Biochemist: The target is Protein LURP-one-related 8-like, from Mesangiospermae. Its sequence is: MPKVYPNETATEQTKSPQHNSDRQVEVLTVWKKSLLFNCNGYTVFDTKGNLVFRVDNYQSGSKKEIVLMNGTGKPLITIRRKRSNFADNWMVFDGETSVTPIFLVKKPVNLLASKDLAHVISCQSINGLNKNLMYEIIGSYAQRCVAVYDNKKRLVAEIQRKEAKTGVSFGGDVFKLTVQPELDQTVAMALVILMEQMFGLRRSISLR
The starting minibinder is: MSEEERRRFKGFLREFRDLKDQLKEAQRRRRRRRDDDDDDDDEVERALKALLAFMEIFLDFFGDNEEFKKRFKKALRQ

Predicted starting complex, target first:
Amino acid sequence: MPKVYPNETATEQTKSPQHNSDRQVEVLTVWKKSLLFNCNGYTVFDTKGNLVFRVDNYQSGSKKEIVLMNGTGKPLITIRRKRSNFADNWMVFDGETSVTPIFLVKKPVNLLASKDLAHVISCQSINGLNKNLMYEIIGSYAQRCVAVYDNKKRLVAEIQRKEAKTGVSFGGDVFKLTVQPELDQTVAMALVILMEQMFGLRRSISLR
Amino acid sequence: MSEEERRRFKGFLREFRDLKDQLKEAQRRRRRRRDDDDDDDDEVERALKALLAFMEIFLDFFGDNEEFKKRFKKALRQ
Repeated sequence: MPKVYPNETATEQTKSPQHNSDRQVEVLTVWKKSLLFNCNGYTVFDTKGNLVFRVDNYQSGSKKEIVLMNGTGKPLITIRRKRSNFADNWMVFDGETSVTPIFLVKKPVNLLASKDLAHVISCQSINGLNKNLMYEIIGSYAQRCVAVYDNKKRLVAEIQRKEAKTGVSFGGDVFKLTVQPELDQTVAMALVILMEQMFGLRRSISLR
Repeated sequence: MSEEERRRFKGFLREFRDLKDQLKEAQRRRRRRRDDDDDDDDEVERALKALLAFMEIFLDFFGDNEEFKKRFKKALRQ
């Protein structure tokens, strides 16, 4: 009988080759650019100030598609919203395609779960096994206090408020994203975008 | 400066230029005022807040390096 003590490899992710090391905790500074020209973009830096991710301005009214890019503008994932009378799902696609989603994100159906923000469900499960739930997202996005847990209840990512060295609060526009090595930081950033889409304040409509 | 440092600095200057252009556009719209110009006033204020946030982010990453601060200050004046 295996006494499965993980030999240092039980939690290792063999993520696809990336240019950076995914074996350590990654801390990213996320800047949500809220500009008046209907700018709904992001700029994301690592701890050294390298540009890691971009989302260029997207028109929220004409297209429901958000493209997350790396620092040079290469598409990494595409996010689309699919609404029906009975479902409101956010689908995530690899690359610039919108054909086959890799996972979806939706609000939980539990009416009493005030802490649960969203569930991440694999679209690539071979059958409807219980393994379809990949992550649970818990906390308060408005307070920038969000935790992402995997299906083994491990904390794999976290959104936190960020303080400037000058003592000025960044508010909700600049915040920290901490990503554990077992979670792909591209996926973690996709989840940040989705938290803003699902729980962000709509400034141009609700303020009039 | 190293190639990595130059790349990081170029990335920051690109973002800075984009912000300056957006502030310039917002100011241009305010000068052309119309009857419901409240949105134009908010637009300039938002652009200024975005620029200030960028400066705080820059200081967060490079604030302890006087050489980078001097280079950024030169870029501000241009």
The structures are modeled and every effect on binding is a computed estimate; none of it has been tested in the laboratory.

Biochemist: Start with Phe61→Arg. Phe61 sits on the binder's helix 2 and packs against the target's Thr29, Phe45, Asp46, Thr47, Lys48 and Gly49. Should this count as a gain-of-binding variant?

Structural biologist: No, it is predicted to lose binding, so Phe61 stays. The model no longer places the mutant with confidence, so there are no new contacts to read. Probably a charged arginine cannot replace a greasy ring against Phe45, and it also brings positive charge near the target's Lys48.

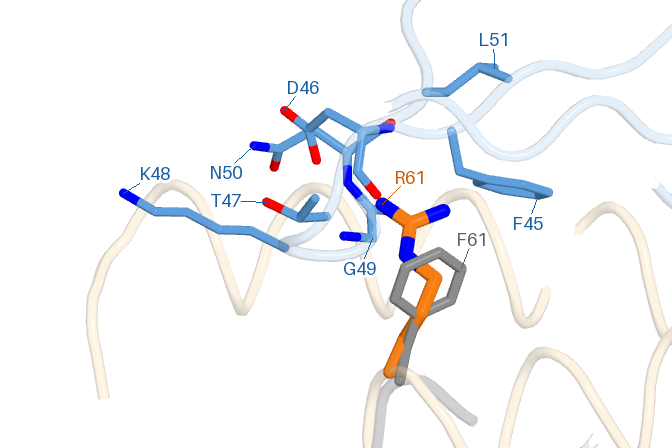
Phe61→Arg laid onto the earlier design's pose, with the old side chain gray, the new one orange, and the target's Phe45, Asp46, Thr47, Lys48, Gly49, Asn50 and Leu51 blue. The close-ups each come from a single predicted structure, whose polar contacts are dashed; the text counts only contacts that most of the models share.

Biochemist: Next is Glu56→Arg, also on helix 2, where the glutamate packs on the target's Phe170. How would you classify its effect on interface affinity: enhancing, neutral or detrimental?

Structural biologist: Enhancing, by prediction, and the substitution joins the baseline. Arg56 still packs on Phe170, and its side chain now hydrogen-bonds to the backbone of the target's Val168 and Ser169. Those added bonds are the likely reason: arginine is long and polar enough to make them without giving up Phe170.

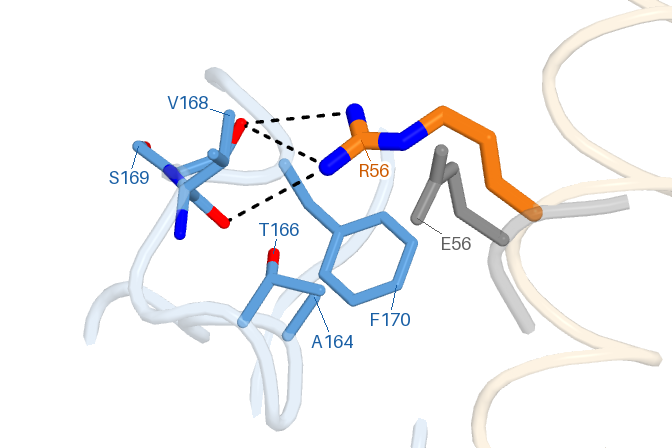
Glu56→Arg, with the target's Ala164, Thr166, Val168, Ser169 and Phe170.

Biochemist: On helix 1, Arg8 hydrogen-bonds to the backbone of the target's Lys48 and to Asn50, and packs on Lys48, Gly49 and Asn50. Does Arg8→Asp reduce how well the binder holds on?

Structural biologist: No, the predicted hold is essentially unaffected, and the baseline keeps Arg8. Asp8 packs only on Asn50, so much of the local contact disappears. Elsewhere, the binder's Leu19 and Ala50 now reach the target's Leu36, which may offset some of that loss.

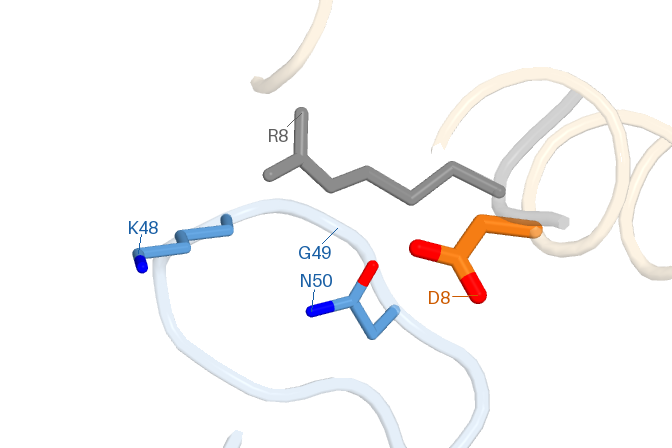
Arg8→Asp, with the target's Lys48, Gly49 and Asn50.

Biochemist: Now a double mutant on helix 1, Gln22→Asn with Glu25→Arg. In the baseline, Gln22 only grazes the target's Leu35, and Glu25 has no lasting contact. Does this version bind more tightly or more loosely than the baseline?

Structural biologist: More tightly, according to the prediction, and both substitutions are carried forward. Yet neither new side chain settles on the target in this model, and the binder's Glu43 loses its packing on Leu36. The contacts don't account for the gain, nor can it be assigned to one substitution.

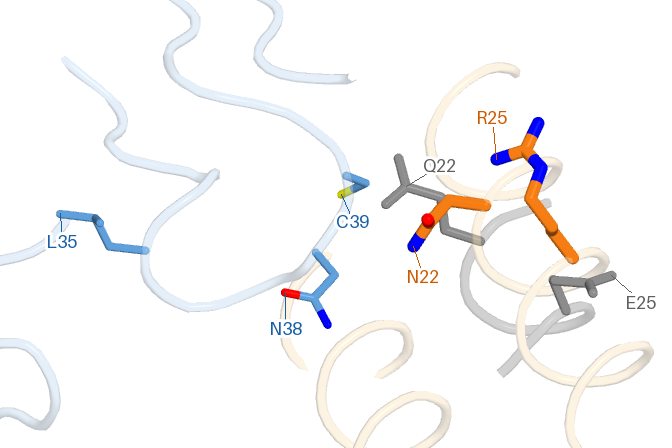
Gln22→Asn and Glu25→Arg, with the target's Leu35, Asn38 and Cys39.

Biochemist: Phe16→Leu is another helix 1 change, at a residue with no steady target contact. Is it a gain-of-binding variant?

Structural biologist: Yes, it is predicted to gain binding, and Leu16 enters the baseline. Leu16 doesn't touch the target either, and the binder's Glu15 loses a hydrogen bond to Thr43. Any benefit must be indirect, and the contacts don't reveal it.

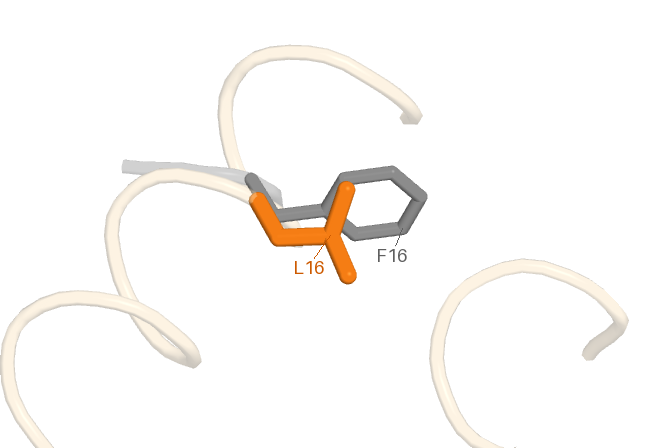
Phe16→Leu, where no target residue is close enough to be drawn.

Biochemist: Take Phe12→Leu together with Asp60→Lys. Phe12, on helix 1, packs on the target's Phe45 and Gly49. Asp60, on helix 2, forms a salt bridge with Lys162, hydrogen-bonds with Lys165 and packs on Phe170. Enhancing, neutral or detrimental?

Structural biologist: Detrimental, and by a large predicted margin; the baseline keeps both original residues. No confident placement survives. Lysine at 60 would swap an attraction to Lys162 for a repulsion, which probably hurts, but the pair doesn't show how much Phe12→Leu contributes.

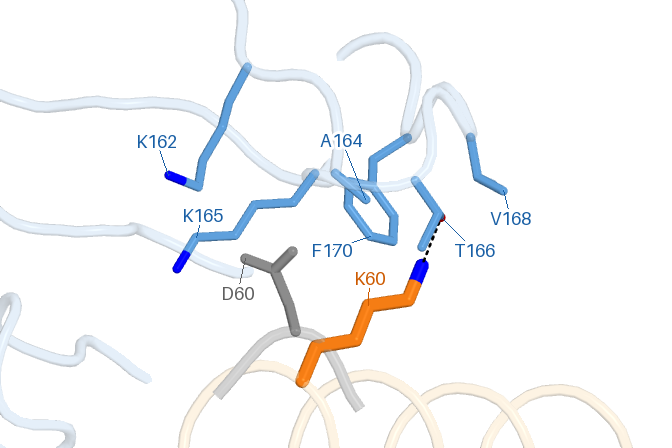
Asp60→Lys, with the target's Lys162, Ala164, Lys165, Thr166, Val168 and Phe170.

Biochemist: Another pair, both on helix 2: Asp38→Gly, at a residue without steady target contact, and Phe54→Tyr, where the phenylalanine packs on the target's Trp31. Does the pair weaken the binder's hold?

Structural biologist: Yes, the hold is predicted to be weaker, so neither is kept. Tyr54 still packs on Trp31, but the neighboring Ala53 loses its own contact there. Meanwhile the binder's Arg8, Leu19 and Arg29 pick up contacts with Asn50, Leu36 and Phe37. That mixed picture doesn't explain the loss or say which substitution causes it.

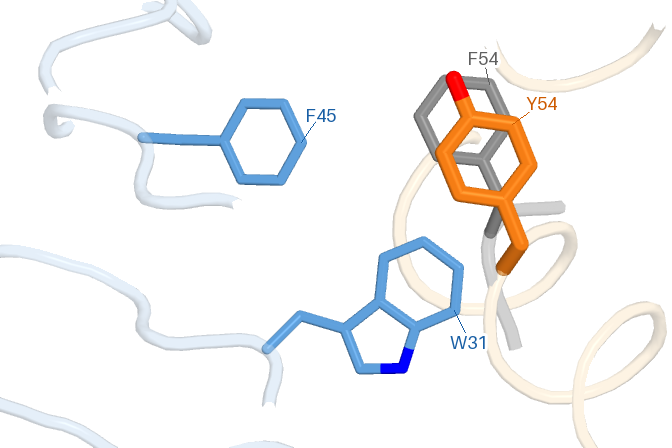
Phe54→Tyr, with the target's Trp31 and Phe45.

Biochemist: Ala53 itself packs on the target's Trp31. With Ala53→Thr, does the binder hold the target more tightly or more loosely than the baseline?

Structural biologist: Neither; predicted binding is about the same, and alanine stays. Thr53 keeps the Trp31 contact, and the binder's Leu19 adds one with Leu36. The small threonine seems to be tolerated here without adding much.

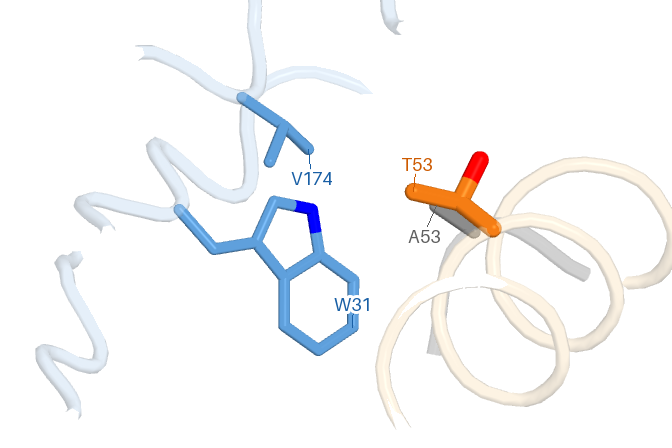
Ala53→Thr, with the target's Trp31 and Val174.

Biochemist: One helical turn on is Ile57, which packs on the target's Trp31, Phe45 and Val174. Should Ile57→Thr be considered a gain-of-binding variant?

Structural biologist: No, it is predicted to lose binding badly, and Ile57 remains. The model finds no confident placement for the mutant. Threonine is smaller and more polar than isoleucine, a likely handicap among three hydrophobic target residues.

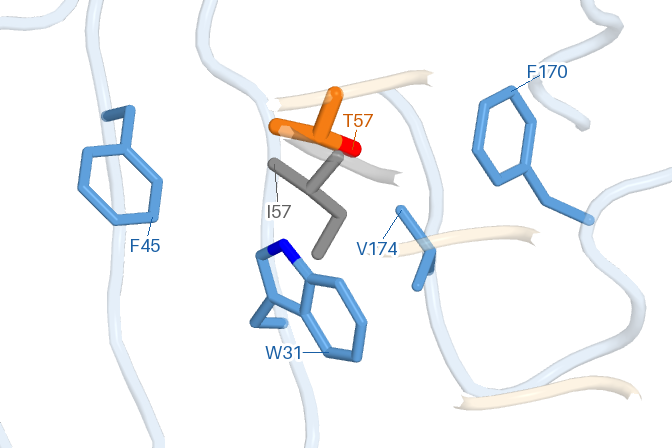
Ile57→Thr, with the target's Trp31, Phe45, Phe170 and Val174.

Biochemist: Back to Phe54 and its packing on the target's Trp31, this time with Phe54→Ile alone. How do you classify it?

Structural biologist: Detrimental, by prediction, and the baseline is unchanged. Ile54 still packs on Trp31, while the binder's Glu15 trades its own Trp31 contact for Thr43, and Arg8 gains a hydrogen bond to Asn50. Isoleucine is hydrophobic but has no aromatic ring, which may make it a poorer partner for tryptophan.

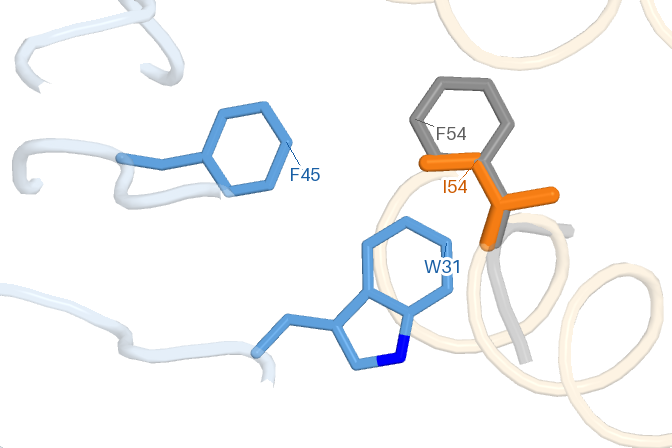
Phe54→Ile, with the target's Trp31 and Phe45.

Biochemist: Now Glu15→Ile with Glu43→Ala. Glu15, on helix 1, packs on the target's Trp31 and forms a salt bridge with Lys33. Glu43, on helix 2, has only slight contact with Leu35 and Leu36. Does this pair cost the binder any of its hold?

Structural biologist: No, the hold is predicted to become firmer, and both substitutions are carried forward. Ile15 gives up the salt bridge and packs on Phe45; Ala43 just grazes Leu36; and the binder's Arg29 now packs on Phe37. Greasy contact with Phe45 may repay the lost charge pair, though the two substitutions were not separated.

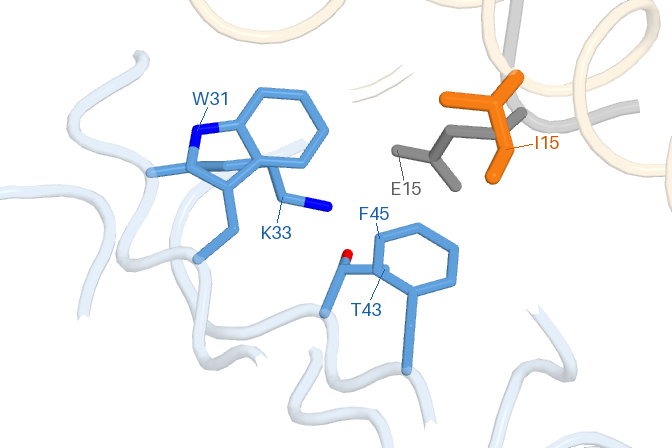
Glu15→Ile, with the target's Trp31, Lys33, Thr43 and Phe45.

Biochemist: Phe12→His next, on its own. The phenylalanine packs on the target's Phe45 and Gly49. Tighter or looser than the baseline?

Structural biologist: Neither, by prediction; it binds about as well, and Phe12 stays. His12 still packs on Phe45, and its side chain hydrogen-bonds to the backbone of Gly49. Histidine is aromatic as well as polar, so it can plausibly stand in for phenylalanine here.

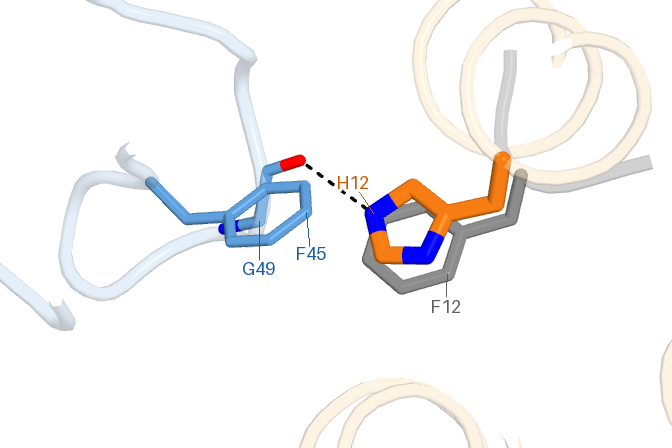
Phe12→His, with the target's Phe45 and Gly49.

Biochemist: A pair on helix 1: Arg8→Ala and Gly11→Glu. Arg8 hydrogen-bonds to the backbone of the target's Lys48 and packs on Lys48, Gly49 and Asn50, while Gly11 has no steady contact. Gain of binding?

Structural biologist: Yes, a predicted gain, and both join the baseline. The binder shifts its pose. Ala8 packs only on Gly49, and Glu11 has marginal contact with Leu51, but the binder's Glu4 now packs on Lys48 and forms a salt bridge with it. Ile15 also reaches Leu35, although Arg46 loses Ser34. The new charge pair at Lys48 is a plausible source of the gain, but credit can't be divided between the two substitutions.

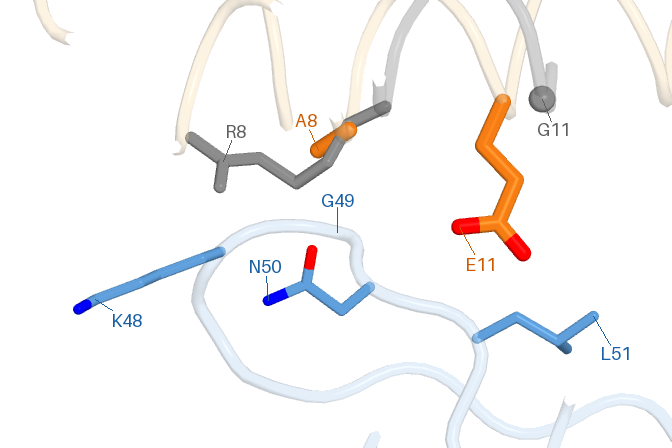
Arg8→Ala and Gly11→Glu, with the target's Lys48, Gly49, Asn50 and Leu51.

Biochemist: With the pose shifted, Ala53→Thr comes up again. Ala53 still packs on the target's Trp31. Enhancing, neutral or detrimental now?

Structural biologist: Neutral, again by prediction, and alanine is retained. Thr53 packs on Trp31 just as alanine does, so the position looks tolerant in both settings.

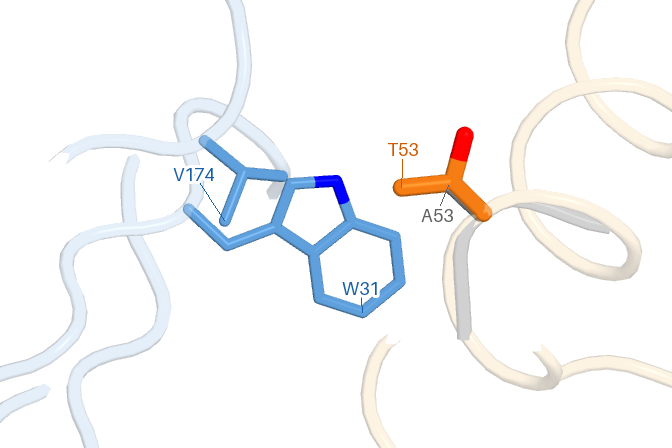
Ala53→Thr in the shifted pose, with the target's Trp31 and Val174.

Biochemist: Finally, Phe9→Ala with Phe54→His. Phe9, on helix 1, has no steady target contact; Phe54 packs on the target's Trp31. Is the hold reduced?

Structural biologist: Yes, the predicted loss is large, and neither substitution is kept. The mutant has no confident placement. Histidine is more polar than phenylalanine, which may suit Trp31 less well, but the loss of Phe9's bulk could matter too, and the pair can't tell us which dominates.

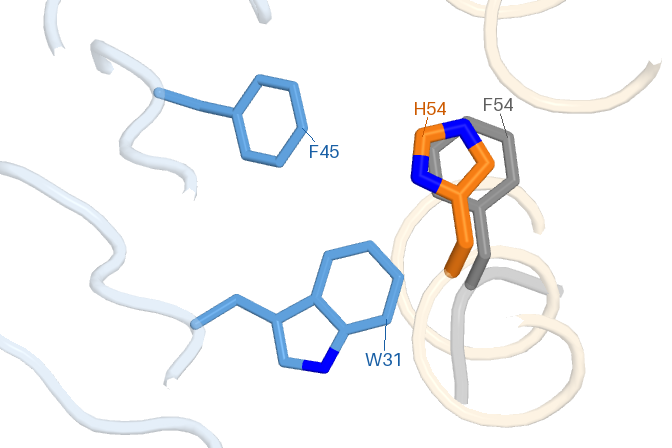
Phe54→His laid onto the earlier design's pose, with the target's Trp31 and Phe45.

Biochemist: So which design comes out best overall?

Structural biologist: The baseline carrying Arg8→Ala, Gly11→Glu, Glu15→Ile, Phe16→Leu, Gln22→Asn, Glu25→Arg, Glu43→Ala and Glu56→Arg. It is predicted to bind far better than the starting design. Its sequence is: MSEEERRAFKEFLRILRDLKDNLKRAQRRRRRRRDDDDDDDDAVERALKALLAFMRIFLDFFGDNEEFKKRFKKALRQ

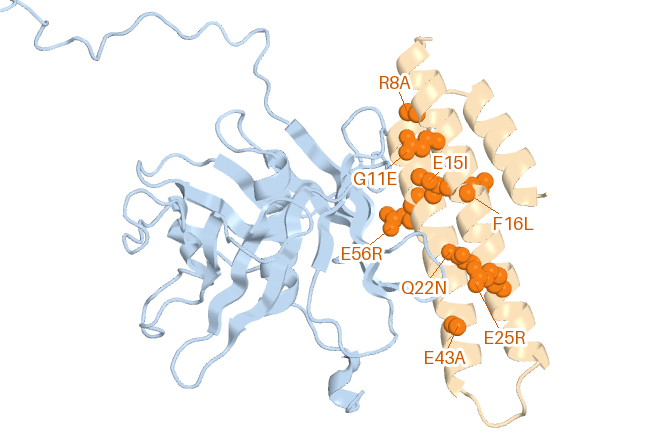
The whole final complex, with the target pale blue, the binder pale orange, and the side chains that differ from the start shown as orange spheres.

Biochemist: What, then, does this target want from a binder?

Structural biologist: The predictions favor a greasy center on helix 2. Ile57 should stay hydrophobic against the target's Trp31, Phe45 and Val174, and Phe61 should not become arginine. Phe54 looks best left as phenylalanine: isoleucine alone is worse, and tyrosine and histidine fail only in pairs, so their own effects are less certain. At 12, an aromatic residue suits Phe45 and Gly49, with histidine about as good as phenylalanine.

Around that center, charge should complement the target. Asp60 pairs with Lys162 and Asp64 with Lys165, so lysine at 60 is best avoided, though it was tried only alongside Phe12→Leu. Arg56 is the clearest single improvement at the interface, reaching the backbone of Val168 and Ser169. On helix 1, Glu4 can pair with Lys48, and isoleucine at 15 can pack on Leu35 and Phe45, but both features arrived with paired substitutions. Position 8 doesn't need arginine, and 53 accepts alanine or threonine. The gain from Leu16 is a reminder that a residue can matter without touching the target.